Substitutions in an antibody Fv against a bacterial DUF2442 protein

The site on this bacterial DUF2442 domain-containing protein poses a mixed chemical problem. Its strands expose aromatic and aliphatic side chains next to polar ones, while its loops present acidic groups and open backbone. A binder has to cover the nonpolar surface without leaving buried polar groups short of hydrogen-bond partners. All structures and binding effects described here are inferred by computation, not observed in experiments.

Target sequence: MLHVTFASHLGGHRLHLCFNDGTAGDIDLATNLDGPIFEPLRNVEYFANFDLSGPTLEWPNGADFAPEYLRDLVLDSASVTHADG

Starting antibody Fv: VH: QVQLQQSGAELARPGASVKLSCKASGYDLLRQPMQWLKQRPGQGLEWIGAIVMLNGITKFTQKFKDKATLTADKSSTTAYMQLSSLASEDSAVYYCARATGGVPFGGYWGQGTTLTVSS VL: QAVVTQESALTTSPGETVTLTCRSSTGAVAKKNFVNWVQEKPDHLFTGLIGGTSNREPGVPARFSGSLIGDKAALIITGAQTEDEAIYFCALQYNQLFVFGGGTKLTVL

The two are predicted to dock like this:
Amino acid sequence: MLHVTFASHLGGHRLHLCFNDGTAGDIDLATNLDGPIFEPLRNVEYFANFDLSGPTLEWPNGADFAPEYLRDLVLDSASVTHADG
Amino acid sequence: QVQLQQSGAELARPGASVKLSCKASGYDLLRQPMQWLKQRPGQGLEWIGAIVMLNGITKFTQKFKDKATLTADKSSTTAYMQLSSLASEDSAVYYCARATGGVPFGGYWGQGTTLTVSS
Amino acid sequence: QAVVTQESALTTSPGETVTLTCRSSTGAVAKKNFVNWVQEKPDHLFTGLIGGTSNREPGVPARFSGSLIGDKAALIITGAQTEDEAIYFCALQYNQLFVFGGGTKLTVL
Repeated sequence: MLHVTFASHLGGHRLHLCFNDGTAGDIDLATNLDGPIFEPLRNVEYFANFDLSGPTLEWPNGADFAPEYLRDLVLDSASVTHADG
Repeated sequence: QVQLQQSGAELARPGASVKLSCKASGYDLLRQPMQWLKQRPGQGLEWIGAIVMLNGITKFTQKFKDKATLTADKSSTTAYMQLSSLASEDSAVYYCARATGGVPFGGYWGQGTTLTVSS
Repeated sequence: QAVVTQESALTTSPGETVTLTCRSSTGAVAKKNFVNWVQEKPDHLFTGLIGGTSNREPGVPARFSGSLIGDKAALIITGAQTEDEAIYFCALQYNQLFVFGGGTKLTVL
């Protein structure tokens, strides 16, 4: 079962993420916060206050992201970075 | 295959500082956290903190946030830990370790560096 | 600060089932603690056995299993072998930080 093993806030809505399948990299969630449950996460201080109580990031209001969704974002960012280099 | 080579044993006096190194070779060295651990005889392992070489981000257990400073040199893939204001309780073996396959402590460990603090 | 407690030593025999436990000072160990079990053999040979409480790492023998039992995490070795003689550490995650237990020295006679 896929899960997040390490997460660190980089500033803004950016995170460094590692997964139990060895995937790792940086993502920016600024454009992924649509919907009422994600609205508090637009505030950077609130966004930084996440926890890893389960297989993924969770915020105090219960907002979370599927681990697979986050991993796909990491892979997409790595693919773009690799292609540009 | 990742390999971690740590610097040699250190002898220091109380109040001094020491900088330990952990040179990594292999693959995917910049994105996976390099972790540091302390092992005193009879007291098990303590997690000190971690650094991601790619972006310099660090995390520390509260006990060590004012004791340890973590840095890295991306070009040499070497992580460093500086321990300050040394005291007798800092005498221990220190390990660097890297997560593998998503398991924080599953794969690659350095051989350990023994630090002795004596007056 | 959380304290993680393990048995200091256990003795078993080849073929026996042995259970190592891992207790948290903050309360019952739960899935959110993502318990890791690590084996240390002579010459500083560290091997990750279990991550995420019960997930066996690739290449780890099936005789090793992890679970939550009561308020504790457990590493169960079903049919211990002489090569399982080692020190076993558990590590609990608390909000992305790790706390290790003191280690259990397992002797297989």

Numbering is sequential along each chain and follows no antibody scheme. In the starting model, heavy-chain Pro33, Val52 and Lys59 surround target Phe6, with heavy-chain Ile57 nearby against target Ser8 and Leu10. Heavy-chain Arg31, Gln32 and Lys59 and light-chain Gln96 hydrogen-bond to target backbone, and light-chain Phe34 rests against the target's loops. This antibody is the current lead until a design outranks it.

1. Heavy-chain Arg31His lowers predicted affinity. The arginine, in CDR-H1, bonds through its backbone to target His16, lies against target Ala24 and hydrogen-bonds to that alanine's backbone. Histidine may be too short to keep the Ala24 contacts, but the variant cannot be placed reliably on the target.

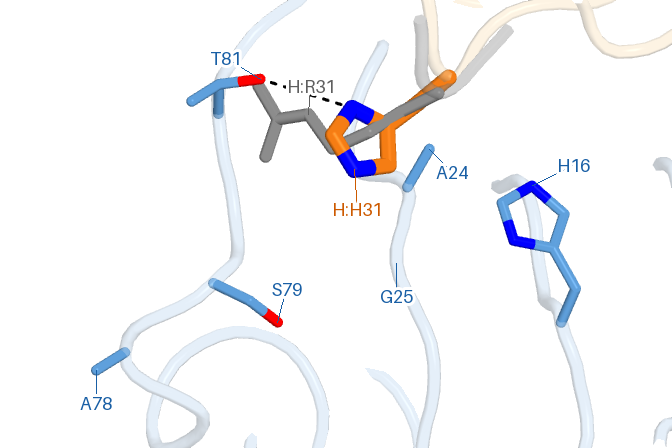
Heavy-chain Arg31His near target His16 and Ala24, with the old side chain gray, the new one orange and target residues blue. In every panel, a dashed line is a polar contact in that particular model; some don't hold up in repeat predictions, and the text doesn't count them.

2. Heavy-chain Val52Thr with light-chain Asn95Arg ranks lower than the current lead. Val52, in CDR-H2, sits against target Phe6 and His16, while Asn95, in CDR-L3, grazes target Asp51. Threonine would bring a hydroxyl into a largely nonpolar contact, a plausible cost, although the new geometry is uncertain and either substitution could be responsible.

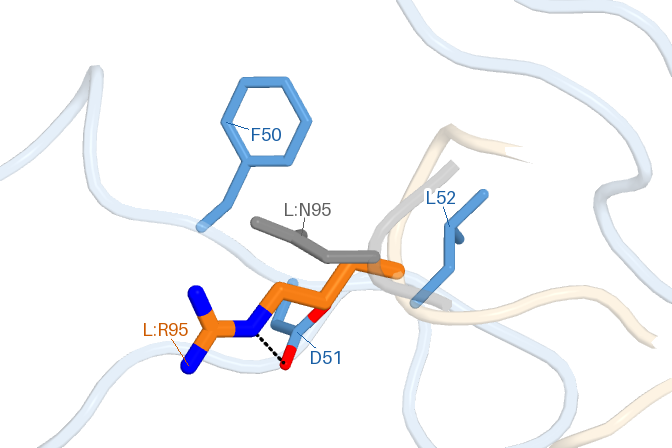
Light-chain Asn95Arg beside target Phe50, Asp51 and Leu52.

3. Combining heavy-chain Pro33Thr and Gly101Leu is predicted to be damaging. The proline ring covers target Phe6 and Cys18, and Gly101, in CDR-H3, skims target Phe19 through Gly22. No dependable complex emerges, but threonine may loosen a rigid nonpolar contact, and leucine may need more room than the target leaves.

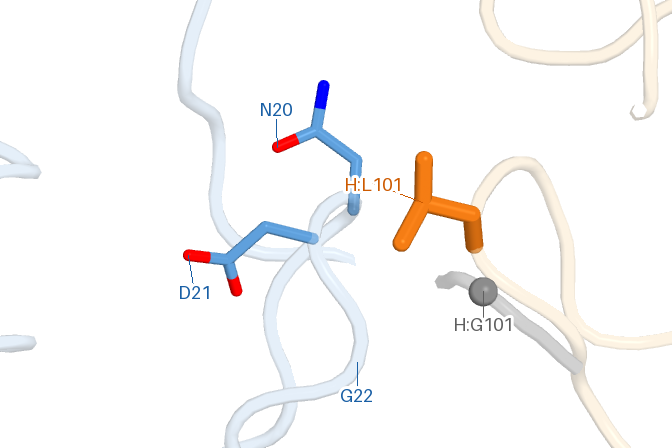
Heavy-chain Gly101Leu, laid onto the earlier design's pose, with target Asn20, Asp21 and Gly22.

4. With heavy-chain Val52Thr and light-chain Asn95His, predicted affinity is lower. The model leaves open what becomes of the contacts with target Phe6, His16 and Asp51. Val52Thr is shared with design 2, which casts suspicion on it, but both designs also replace the light-chain asparagine with something larger.

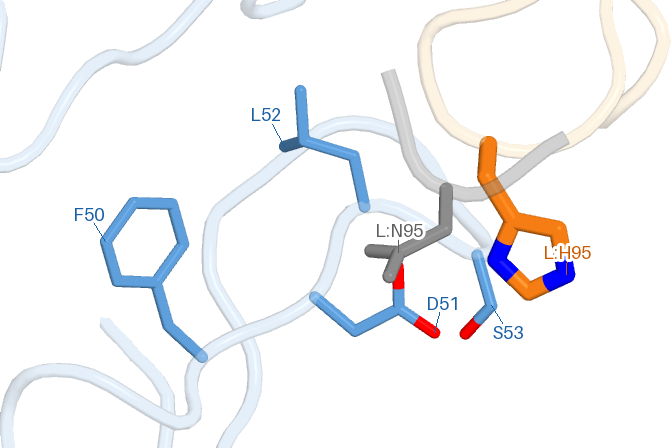
Light-chain Asn95His next to target Asp51, Leu52 and Ser53.

5. Heavy-chain Arg31Phe plus light-chain Phe34Leu ranks lower. A phenylalanine side chain cannot reproduce the arginine's hydrogen bond to target Ala24. In CDR-L1, leucine lacks the flat face that Phe34 presents to target His3, Gly54 and Pro55. Either loss could matter, though the variant's placement is too uncertain to tell.

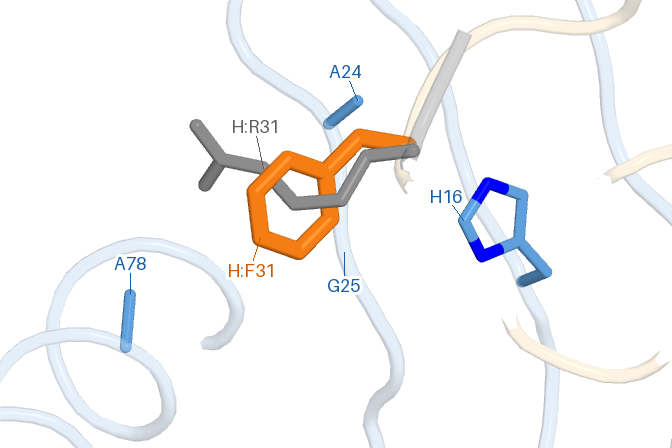
Heavy-chain Arg31Phe, superimposed on the earlier design's pose, near target His16, Ala24 and Gly25.

6. Heavy-chain Gln32Trp and Leu54His together are predicted to be damaging. Gln32 hydrogen-bonds to the backbone of target Gly22, whereas Leu54 has no persistent target contact. Exchanging a slim polar side chain for a bulky indole seems the likelier cause, but there is no trustworthy structure to confirm it.

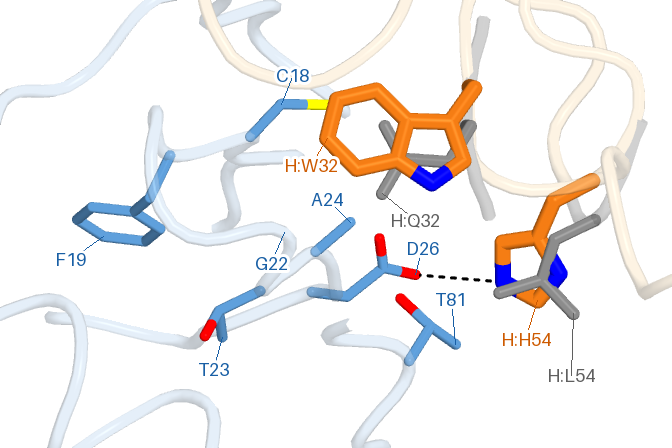
Heavy-chain Gln32Trp and Leu54His with target Cys18, Gly22, Ala24 and Asp26.

7. Light-chain Lys32Leu with Asn95Ser is predicted to be tolerated, ranking about level with the current lead. Lys32 only brushes target Ser53, whereas leucine settles against target Gly54 and Pro55, and serine turns a marginal contact with target Asp51 into a hydrogen bond. Heavy-chain Arg31 also gains packing against target His16, and light-chain Phe34 against target Met1. These added contacts bring no clear predicted benefit, and neither substitution is kept.

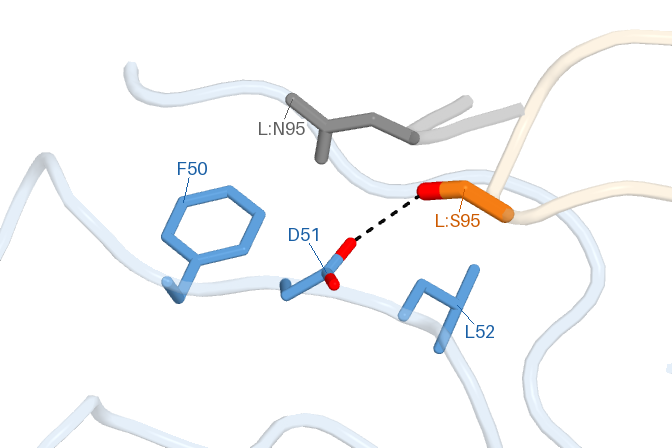
Light-chain Asn95Ser alongside target Phe50, Asp51 and Leu52.

8. Light-chain Lys32Asp gives higher predicted affinity and becomes the current lead. In place of lysine's glancing contact with target Ser53, the aspartate nestles against target Gly54, and light-chain Gln96 gains contact with target Phe6. A shorter side chain or the reversed charge may suit this edge of the site. No salt bridge appears, however, and leucine also reaches Gly54 in design 7, so the contacts explain the gain only partly.

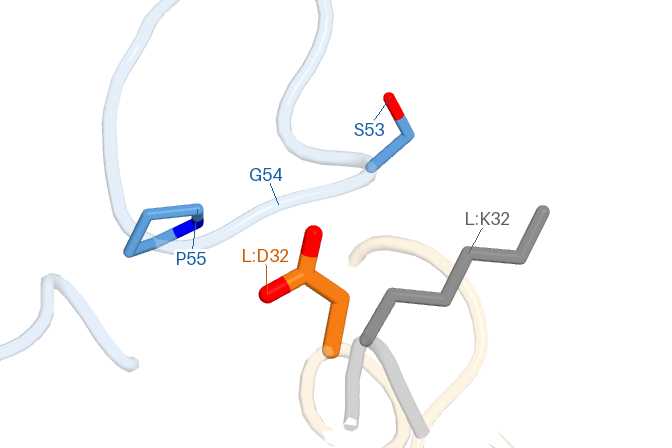
Light-chain Lys32Asp near target Ser53, Gly54 and Pro55, with the old binder laid onto the new pose.

9. Heavy-chain Arg31Phe with Pro33Thr ranks far lower. In the current lead, Arg31 contacts target His16 and Ala24 and forms a salt bridge with target Asp84, while Pro33 still covers target Phe6 and Cys18. The variant has no reliable binding geometry, but removing both the charge and the proline ring probably undermines CDR-H1.

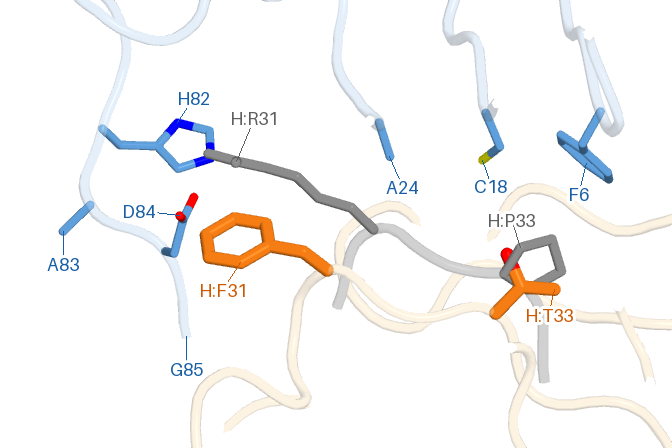
Heavy-chain Arg31Phe and Pro33Thr, overlaid on the earlier design's pose, with target Phe6, Cys18, Ala24 and Asp84.

10. For heavy-chain Asp28Glu and Ile57Phe, predicted affinity is lower. Asp28 lies at the fringe near target Gly22, while Ile57 now fits against target Phe6 and Ser8. An aromatic ring may be too large for that space, though the complex is poorly defined and the glutamate could contribute.

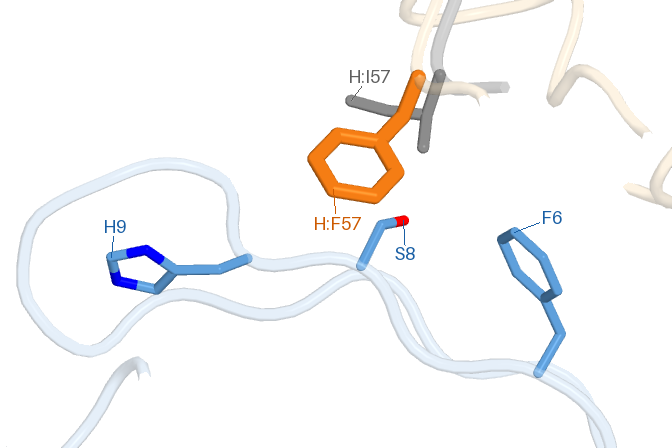
Heavy-chain Ile57Phe beside target Phe6, Ser8 and His9.

11. Heavy-chain Asp28His plus Gly102Ala is predicted to be severely damaging. The original residues make only faint contacts, Asp28 with target Gly22 and Gly102 with target Thr5 and Phe19 through Gly22. Those contacts do not explain so large a drop, and the new arrangement is unresolved. Glycine may permit a close approach or backbone shape that even a methyl group disturbs.

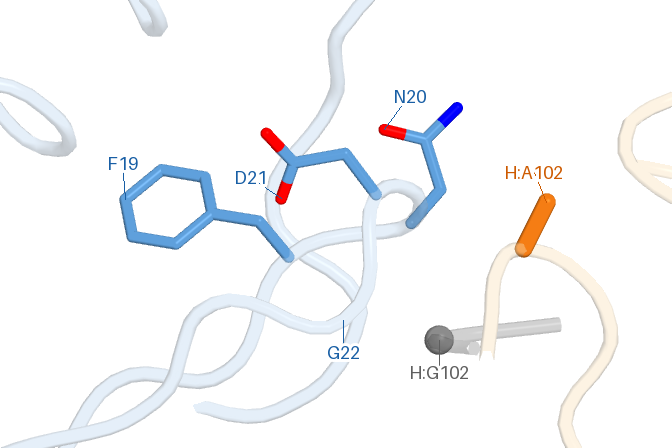
Heavy-chain Gly102Ala with target Phe19, Asn20, Asp21 and Gly22.

12. Pairing heavy-chain Tyr27Gln with Gly102Tyr makes predicted affinity much lower. Tyr27 has no lasting target contact but may support the shape of CDR-H1. A tyrosine at position 102 could crowd the target turn around Asn20 that glycine skims. Without a credible model of the complex, both explanations remain conjecture.

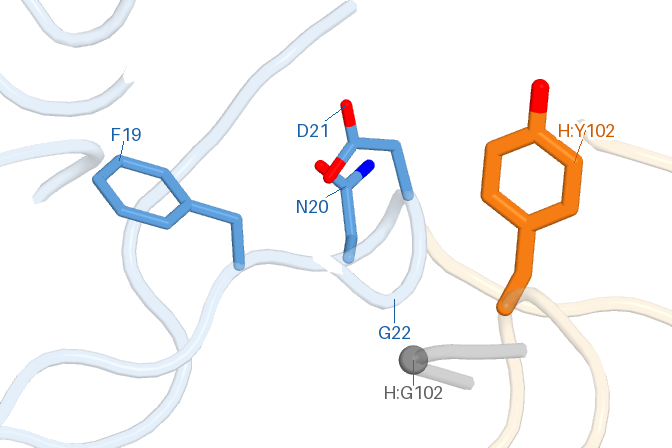
Heavy-chain Gly102Tyr, placed on the earlier design's pose, beside target Phe19 through Gly22.

13. Heavy-chain Val52Phe with Gly101His ranks far lower. In the current lead, Val52 fits against target Phe6 and His16, and the Gly101 backbone hydrogen-bonds to the backbone of target Gly22. Added rings could push the partners apart at either spot, although the variant's position cannot be established.

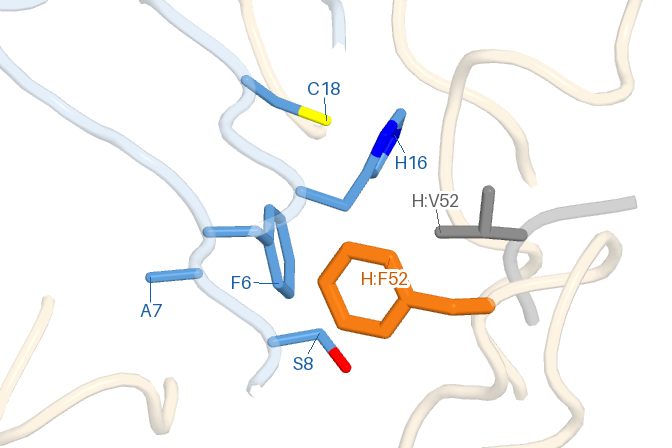
Heavy-chain Val52Phe among target Phe6, Ser8, His16 and Cys18.

14. Heavy-chain Asn55Arg with Ile57Val is predicted to be strongly advantageous, and both substitutions enter the current lead. Asn55 scarcely reaches target Leu10 and His16. Arginine lies along Leu10 and forms a salt bridge with target Asp26, despite approaching the like charge of target Arg14. The smaller valine preserves contact with target Phe6 and Ser8. The new arginine contacts offer the readiest explanation, but neither substitution is tested alone.

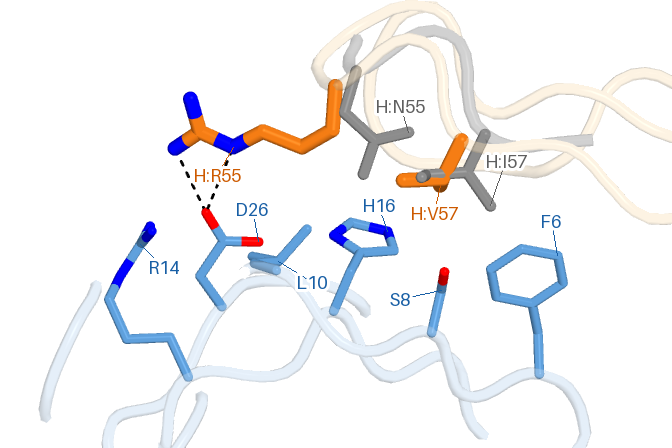
Heavy-chain Asn55Arg and Ile57Val with target Phe6, Ser8, Leu10, Arg14 and Asp26.

15. With light-chain Phe34Leu and Asn95Leu, predicted affinity is much lower. Leu34 retains contact with target His3 but loses Gly54 and Pro55. In the current lead, Asn95 hydrogen-bonds to target Asp51 and the backbone of target Leu52, whereas leucine keeps only the packing against Leu52. The backbone bond between heavy-chain Gly101 and target Gly22 also disappears, suggesting that the disturbance spreads across the interface.

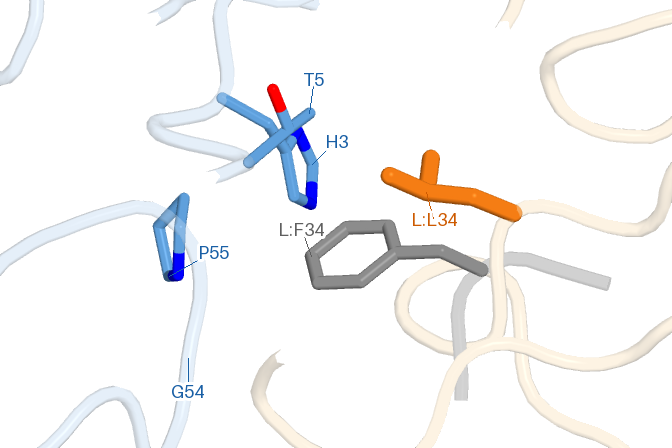
Light-chain Phe34Leu near target His3, Gly54 and Pro55.

16. Heavy-chain Gly102Asn plus light-chain Asn95Tyr is predicted to be highly damaging. Asn102 makes only slight contact with target Asn20 and Asp21, giving up glycine's proximity to Thr5, Phe19 and Gly22. Tyr95 spreads over target Asp51, Leu52 and Ser53 but forfeits the asparagine's hydrogen bonds. Broader coverage apparently fails to offset the loss of those bonds, the glycine, or both.

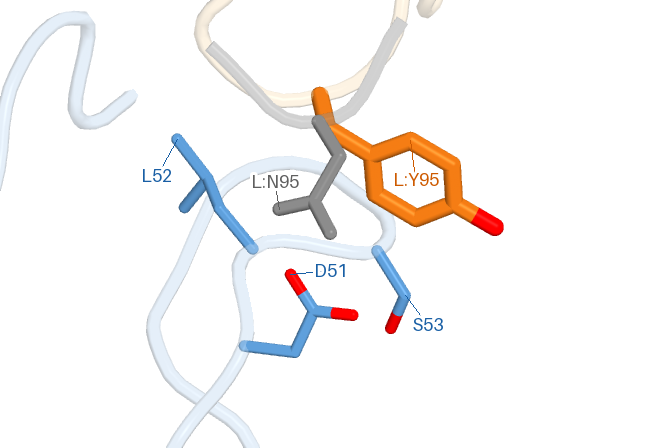
Light-chain Asn95Tyr beside target Asp51, Leu52 and Ser53.

17. Heavy-chain Arg31His with Arg55His ranks higher, and both are carried forward. His31 keeps the backbone bond to target His16 and rests against that residue, giving up target Ala24. His55 contacts target Leu10, His16 and Asp26, replaces the Asp26 salt bridge with a hydrogen bond, and no longer sets a like charge near target Arg14. Relief of that repulsion may help. Since Arg31His alone ranks lower in design 1, position 55 is the likelier source of the gain, although the surrounding sequence has changed since then.

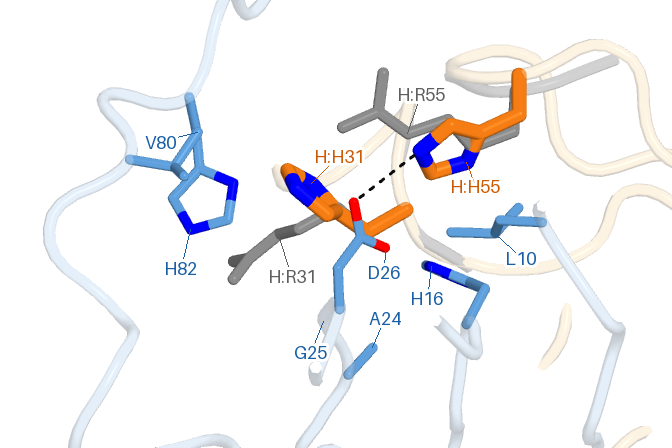
Heavy-chain Arg31His and Arg55His with target Leu10, His16, Ala24 and Asp26.

Design 17 is the best overall, with far higher predicted affinity than the starting antibody and a confidently modelled interface. Relative to the start, it carries heavy-chain Arg31His, Asn55His and Ile57Val, and light-chain Lys32Asp.

Final antibody Fv: VH: QVQLQQSGAELARPGASVKLSCKASGYDLLHQPMQWLKQRPGQGLEWIGAIVMLHGVTKFTQKFKDKATLTADKSSTTAYMQLSSLASEDSAVYYCARATGGVPFGGYWGQGTTLTVSS VL: QAVVTQESALTTSPGETVTLTCRSSTGAVAKDNFVNWVQEKPDHLFTGLIGGTSNREPGVPARFSGSLIGDKAALIITGAQTEDEAIYFCALQYNQLFVFGGGTKLTVL

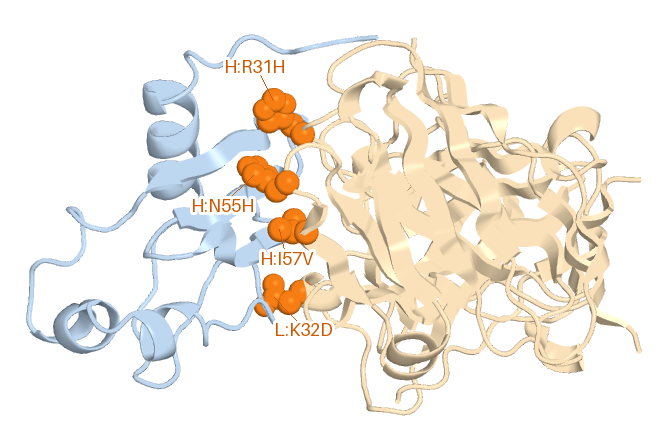
The whole final complex, with the target pale blue, the binder pale orange and side chains that differ from the start shown as orange spheres.

The predictions favor a compact nonpolar core around target Phe6, supplied by heavy-chain Pro33, Val52 and Val57. Beside it, heavy-chain position 55 does best with a side chain that covers target Leu10 and bonds to target Asp26, perhaps preferably without a full positive charge near target Arg14. Heavy-chain position 31 holds target His16 through its backbone, and histidine there is favored only in combination with His55. Against the target's Gly54 loop, the preferred light-chain residues are a short, acidic Asp32 and an aromatic Phe34.

Around that core, the favored designs satisfy exposed target backbone. Heavy-chain Gln32 and Gly101 bond to target Gly22, heavy-chain Lys59 and light-chain Gln96 to target Ala7, and the small, polar light-chain Asn95 to target Leu52 as well as the Asp51 side chain. The predictions argue against adding side chains at heavy-chain Gly101 or Gly102, putting hydroxyls or large rings into the nonpolar core, and trading hydrogen bonds for bulk. These cautions come from paired substitutions, so each position's own share remains uncertain.